# Nanobody design against a Marivivens antibiotic biosynthesis monooxygenase

Target sequence: MYKFIISIDCLPGTRGKILERAPEAQAATRAEEGCIQYDFFACTDKPDRLVFVETGVDQAAHDFHMEQQHTKDFIAYHEQFNEKLVFETINVASGE

Starting nanobody, numbered sequentially like the target: QVQLQESGGGLVQAGGSLRLSCAASGSTEPFLLMGWYRQAPGKQREFVAISLGGVDIYAGSVKGRFTISRDNAKNTVYLQMNSLEPEDTAVYYCNVLLGGDKYWGQGTQVTVSA

The predicted pose of the binder on its target:
């Protein structure tokens, strides 16, 4: 299982452009067999900040996701609006 | 502290080719993203190509004509530009992402004559 948290500080006034496309990206990614979670969150008090959480079953699922045209198109779209991007890998041990 | 050195720009006739290079220094950690943007006179800077996590992503206007590649041992990103058109005339900027911050080169001029 992999989990990434991606934080984006958008160019002023552009968060809405990314969020407008987020439902399409969520639907396409969630349809992938190995997808567990793909959710976008808007920061309530920083109007140019968003976060999305990406969780999948294994590395092969992530590789498949990154190879999909819908993924490449969405990255190309939102890359033009980000001013800062923090990519965090979350390592969660199976707890008991 | 990250320093970017671009090279390979110049004047070329339509249908020609150029290869841009950008060497990055000032970090011992690998760059998550390395890429290229361009800005034509009177236009906004636009995305050209990025290398991210082993995947290459292109703007629609350059797909099939441009190829991004990187040499992680040299912290260098390349842009092979084939079938150049006058509309490709722009200043091309190298870009890297490290620690959440984007760093930009000074740019290299590409001019494509008819």
């Amino acid at each position: 299982m992999y989990k990434f948290i991606i934080s984006i500080d958008c160019l002023p006034g552009t968060r809405g452009k990314i969020l407008e496309r987020a439902p399409e990206a969520q639907a396409a990614t969630r349809a992938e067999e190995g997808c567990i979670q793909y959710d976008f969150f808007a920061c309530t008090d920083k109007p140019d900040r968003l976060v999305f959480v990406e969780t999948g079953v294994d590395q092969a699922a992530h590789d498949f996701h990154m190879e999909q045209q819908h993924t490449k198109d969405f990255i190309a779209y939102h890359e033009q609006f980000n001013e800062k991007l923090v990519f965090e890998t979350i390592n969660v041990a199976s707890g008991e | 502290q990250v320093q970017l050195q671009e090279s390979g720009g110049g004047l070329v006739q339509a249908g020609g080719s150029l290869r841009l290079s950008c060497a990055a220094s000032g970090s011992t950690e690998p760059f998550l993203l390395m890429g290229w943007y361009r800005q034509a006179p009177g236009k906004q800077r636009e995305f050209v190509a990025i290398s991210l996590g082993g995947v290459d992503i292109y703007a629609g206007s350059v797909k099939g004509r441009f190829t991004i590649s990187r040499d992680n041992a040299k912290n260098t990103v390349y842009l092979q530009m084939n079938s150049l058109e006058p509309e490709d005339t722009a200043v091309y900027y190298c870009n890297v992402l490290l620690g959440g911050d984007k760093y930009w080169g000074q740019g290299t001029q590409v001019t494509v004559s008819a």

All structures and binding outcomes here are computed predictions, not measurements.

## Mutant 1

In the binder's CDR2, L52 packs against M66 and I75 on a target helix, while D56 grazes target K72. What does L52M + D56P do?

Prediction: The pair is predicted to boost binding and becomes the running best. M52 and P56 keep the old contacts, and binder K63, in the framework, gains a salt bridge to target D73. Proline may steady the loop, though neither edit is tested alone.

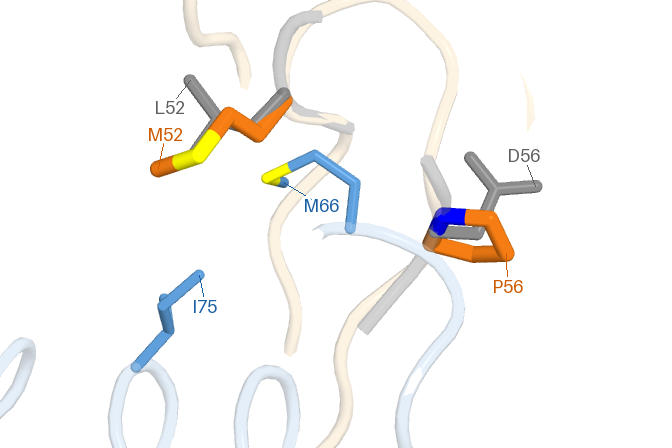
L52M + D56P beside target M66 and I75, with old side chains gray, new ones orange and target residues blue. Throughout, dashed lines are the polar contacts of just the one model drawn; the text counts only contacts that most of the models share.

## Mutant 2

Binder P56 brushes target K72, and its neighbor I57 rests on the helical K72, I75 and A76. How does P56F + I57L fare?

Prediction: It is predicted to diminish binding sharply, with no reliable binding geometry. Leucine branches differently from isoleucine and may fit the helix poorly, or phenylalanine may unsettle the loop.

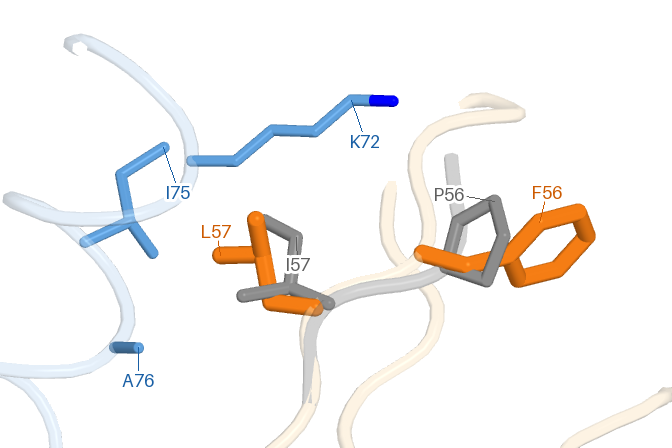
P56F + I57L overlaid on the earlier pose, with target K72, I75 and A76.

## Mutant 3

In CDR1, E29 has no lasting target contact and L33 skims target E79. CDR2's I57 lies against the target helix. What follows from E29R + L33Y + I57V?

Prediction: These edits are predicted to diminish binding greatly, leaving the pose uncertain. Valine may cover less of the helix, but the charge reversal or bulky tyrosine could also be responsible.

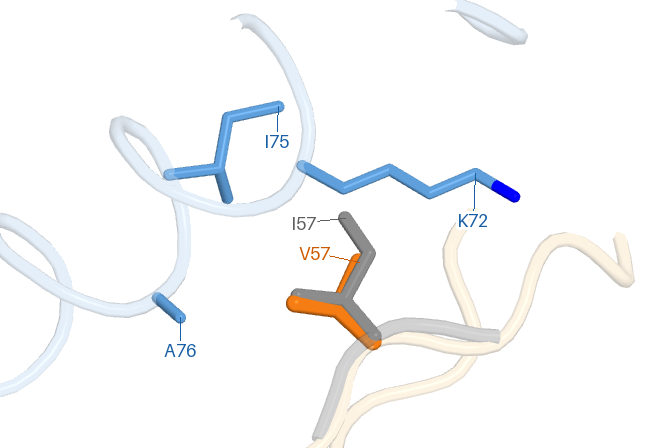
I57V overlaid on the earlier pose, with target K72, I75 and A76.

## Mutant 4

Y58 in CDR2 lightly touches target A76. K102 in CDR3 forms a salt bridge with target E79 and a hydrogen bond to the backbone of target N82, in a loop. What about Y58A + K102H?

Prediction: The mutant is predicted to diminish binding severely and cannot be placed with confidence. Histidine is shorter than lysine and mostly uncharged, so it probably cannot sustain the salt bridge. Alanine may also remove support for CDR2.

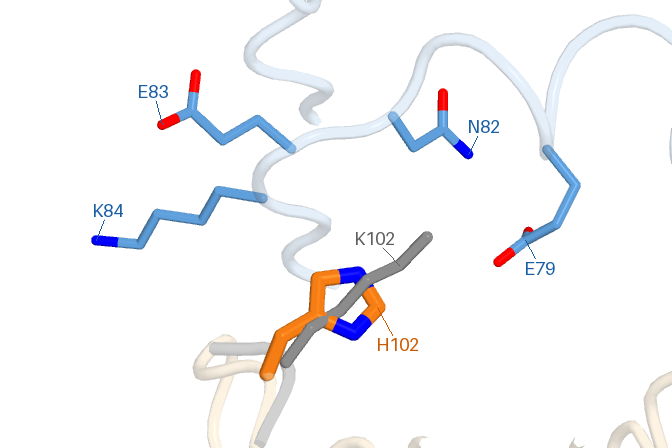
K102H overlaid on the earlier pose, with target E79, N82, E83 and K84.

## Mutant 5

In CDR3, L97 packs against L85 on a target strand, and G100 bonds to that residue backbone to backbone. Binder P56 is at the interface's edge. What does P56G + L97G + G100L do?

Prediction: The combination is predicted to diminish binding steeply, and no dependable pose emerges. The new glycines remove a packing side chain and may loosen both loops, while L100 may obstruct the backbone pairing.

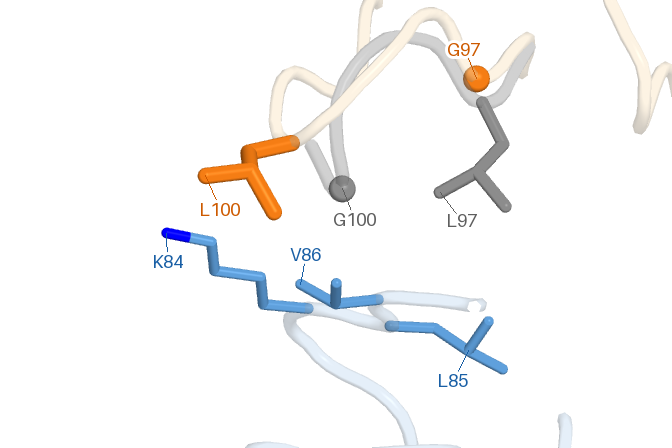
L97G + G100L overlaid on the earlier pose, with target K84, L85 and V86.

## Mutant 6

Binder P56 grazes target K72, while I57 covers target K72, I75 and A76. How does P56D + I57V compare with the running best?

Prediction: It is predicted to diminish binding. Both positions keep their partners, but the salt bridge from binder K63 to target D73 disappears. That bridge arrived in the mutant that introduced P56, suggesting that restoring aspartate matters, although valine's smaller surface may contribute.

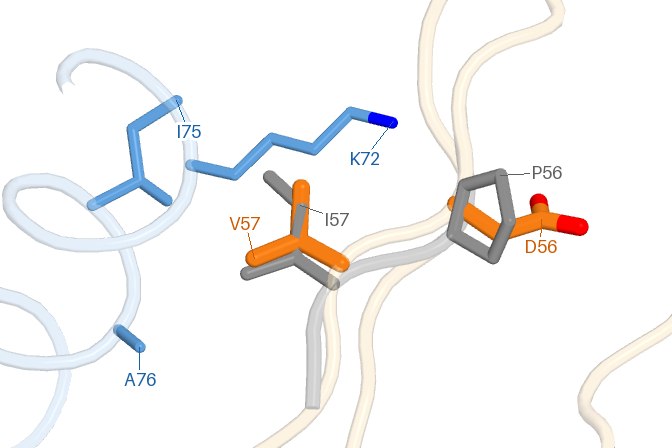
P56D + I57V beside target K72, I75 and A76.

## Mutant 7

Binder L33 makes glancing contact with target E79, and V55 in CDR2 packs against target M66. What happens with L33G + V55T?

Prediction: The pair is predicted to diminish binding drastically, with no trustworthy placement. Threonine resembles valine in shape but would bring a hydroxyl to a nonpolar contact. Glycine could separately destabilize the end of CDR1.

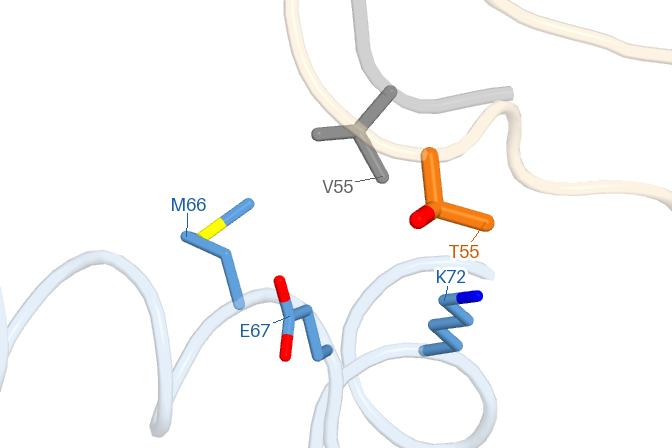
V55T overlaid on the earlier pose, with target M66, E67 and K72.

## Mutant 8

Binder M52 and V55 both lean on target M66, with M52 also reaching target I75 and P56 brushing target K72. How does M52T + V55W + P56Q fare?

Prediction: Reworking CDR2 this way is predicted to diminish binding sharply and leaves the pose unresolved. Threonine may be too short and polar for this hydrophobic patch, and tryptophan too large.

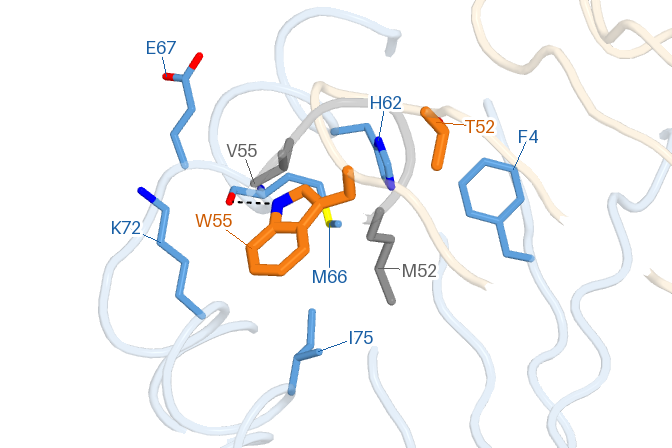
M52T + V55W with target residues including H62, M66, K72 and I75.

## Mutant 9

Binder I50 in CDR2 packs against target E79, V55 against target M66, and L97 against target L85. What does I50N + V55W + L97M bring?

Prediction: It is predicted to diminish binding greatly, without a convincing pose. Three packing sites change together, so the cause is unclear, but W55 again raises the possibility of crowding near target M66.

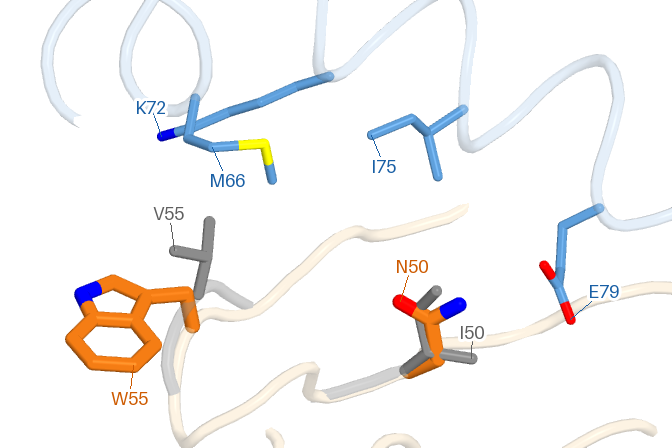
I50N + V55W overlaid on the earlier pose, with target M66, K72, I75 and E79.

## Mutant 10

L32 in CDR1 rests on F87 of the target strand, and binder G100 pairs with the backbone of target L85. What about L32R + G100N?

Prediction: These edits are predicted to diminish binding severely, and the binder has no reliable position. Arginine puts charge into a hydrophobic contact, while asparagine may not reproduce glycine's close approach to the strand.

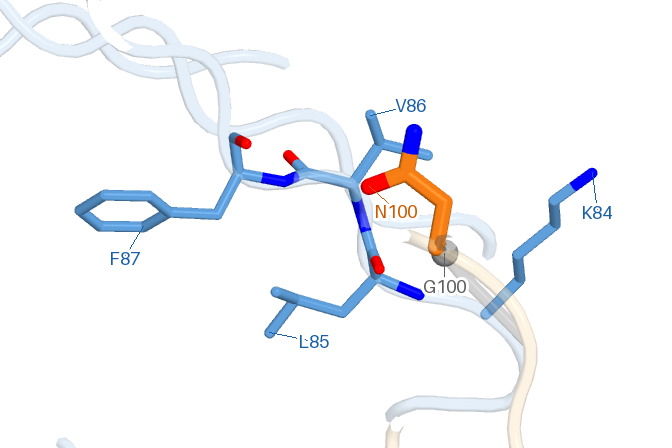
G100N overlaid on the earlier pose, with target K84, L85, V86 and F87.

## Mutant 11

Binder L32 contacts target F87, M52 contacts target M66 and I75, and K102 links target E79 and N82. What follows from L32W + M52V + K102S?

Prediction: The mutant is predicted to diminish binding steeply, leaving its placement in doubt. Serine cannot form a salt bridge. Enlarging residue 32 while shortening residue 52 may also spoil the packing.

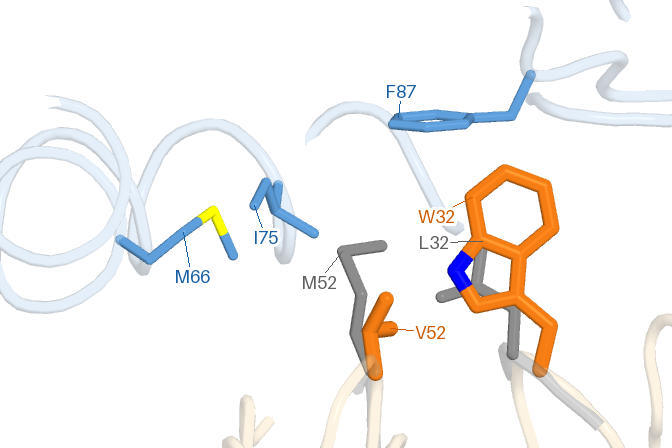
L32W + M52V overlaid on the earlier pose, with target M66, I75 and F87.

## Mutant 12

Binder Y58 skims target A76, while K102 pairs with target E79 and the backbone of target N82. How does Y58M + K102R fare?

Prediction: The pair is predicted to boost binding and becomes the running best. R102 keeps both interactions and adds a hydrogen bond to the side chain of target N82, while M58 remains peripheral. Arginine retains the charge and offers more hydrogen-bond donors, a plausible explanation, though methionine may contribute.

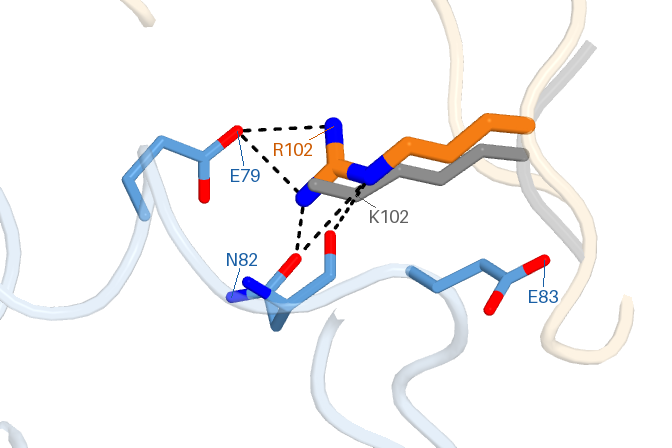
K102R beside target E79, N82 and E83.

## Mutant 13

In the running best, I50 packs against target E79, M52 against target I75, and P56 grazes target K72. What does I50N + M52F + P56A do?

Prediction: It is predicted to diminish binding greatly. N50 keeps only slight contact with target E79, F52 trades target I75 for M66 and F87, and A56 stays peripheral. The new aromatic contacts may not repay the packing lost along the helix.

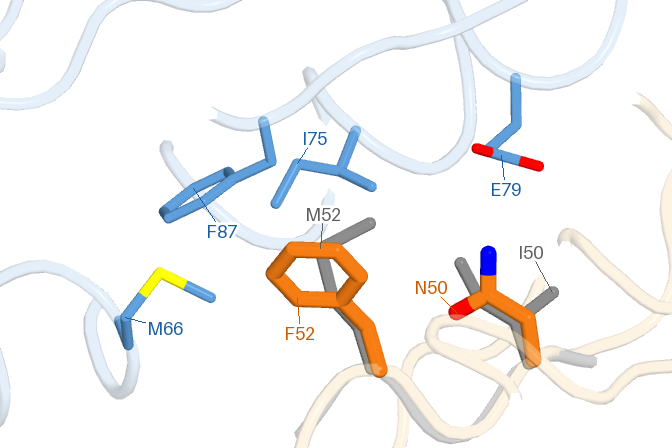
I50N + M52F beside target M66, I75, E79 and F87.

## Mutant 14

Binder L33 lightly touches target E79, I50 packs against it, and M52 rests on target I75. What happens with L33T + I50M + M52L?

Prediction: The combination is predicted to boost binding and becomes the running best. T33 has no lasting target contact, while M50 and the restored L52 keep their partners. Flexible methionine may fit better along the glutamate's nonpolar stem, but the contacts do not explain the gain.

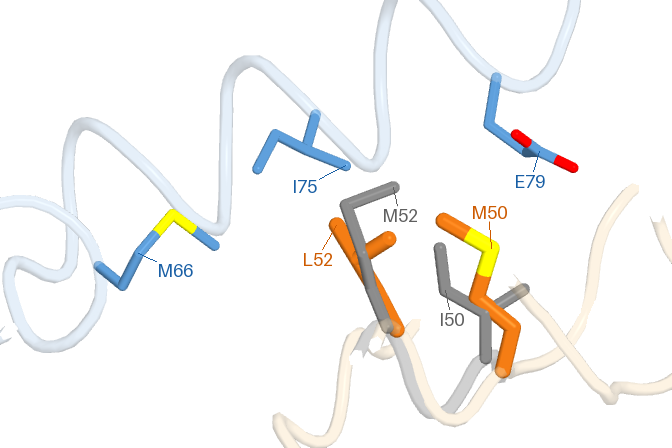
I50M + M52L beside target M66, I75 and E79.

## Mutant 15

Binder I57 lies on the target helix, G100 pairs with target L85, and R102 engages target E79 and N82. What about I57V + G100H + R102E?

Prediction: These edits are predicted to diminish binding drastically, with no dependable pose. E102 would face the like charge of target E79, making repulsion a likely factor alongside a smaller residue 57 and a bulkier residue 100.

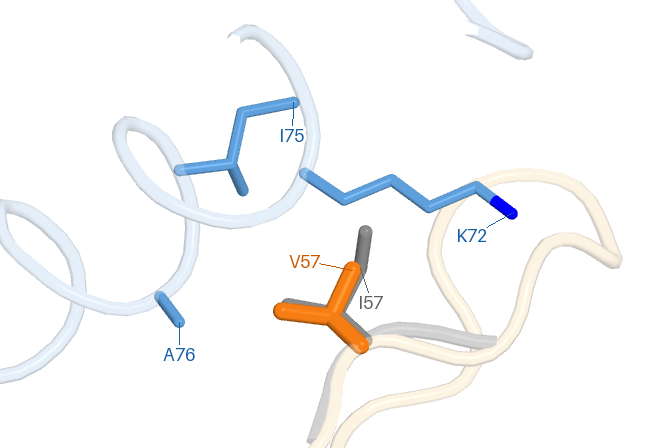
I57V overlaid on the earlier pose, with target K72, I75 and A76.

## Mutant 16

Binder M50 packs against target E79, and G100 bonds to the backbone of target L85. How does M50R + G100W fare?

Prediction: The pair is predicted to diminish binding sharply, and the pose is uncertain. Arginine could in principle pair with glutamate, but this site may favor nonpolar packing, or tryptophan may block the approach to the strand.

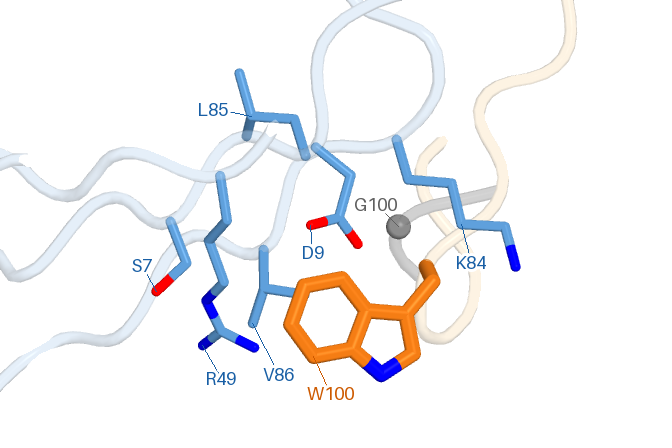
M50R + G100W with target residues including R49, K84, L85 and V86.

## The resulting design

Mutant 14 is the overall best, carrying L33T + I50M + D56P + Y58M + K102R relative to the start. It is predicted to boost binding greatly over the starting nanobody, with a confidently modelled interface.

Final sequence: QVQLQESGGGLVQAGGSLRLSCAASGSTEPFLTMGWYRQAPGKQREFVAMSLGGVPIMAGSVKGRFTISRDNAKNTVYLQMNSLEPEDTAVYYCNVLLGGDRYWGQGTQVTVSA

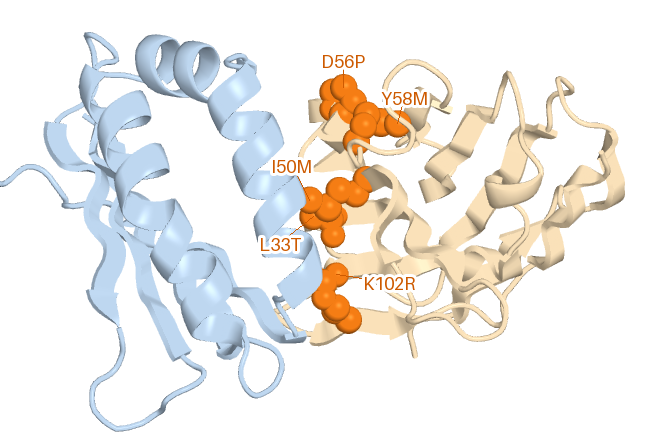
The whole final complex, with the target pale blue, the binder pale orange and side chains that differ from the start as orange spheres.

## What this target wants from a binder

Along the target helix, the predictions favor medium-sized nonpolar side chains: binder V55 on M66, L52 (or methionine) on I75, and I57 across K72, I75 and A76. Proline is favored at binder position 56, and framework K63 supplies a positive charge for target D73.

Target E79 is a hub. Binder Y37 hydrogen-bonds to it, F47 and M50 pack against it, and R102 forms a salt bridge while also reaching the backbone of target N82. The predictions favor a long, positive side chain at 102 and a nonpolar one at 50.

At the target strand, they favor binder L97 packing on L85, G100 pairing with its backbone, and D101 forming a salt bridge with K84.

The predictions argue against replacing binder G100 or I57, removing the positive charge at 102, and placing polar or aromatic residues at 52 or 55. Because every mutant combines edits, these cautions are patterns rather than isolated effects.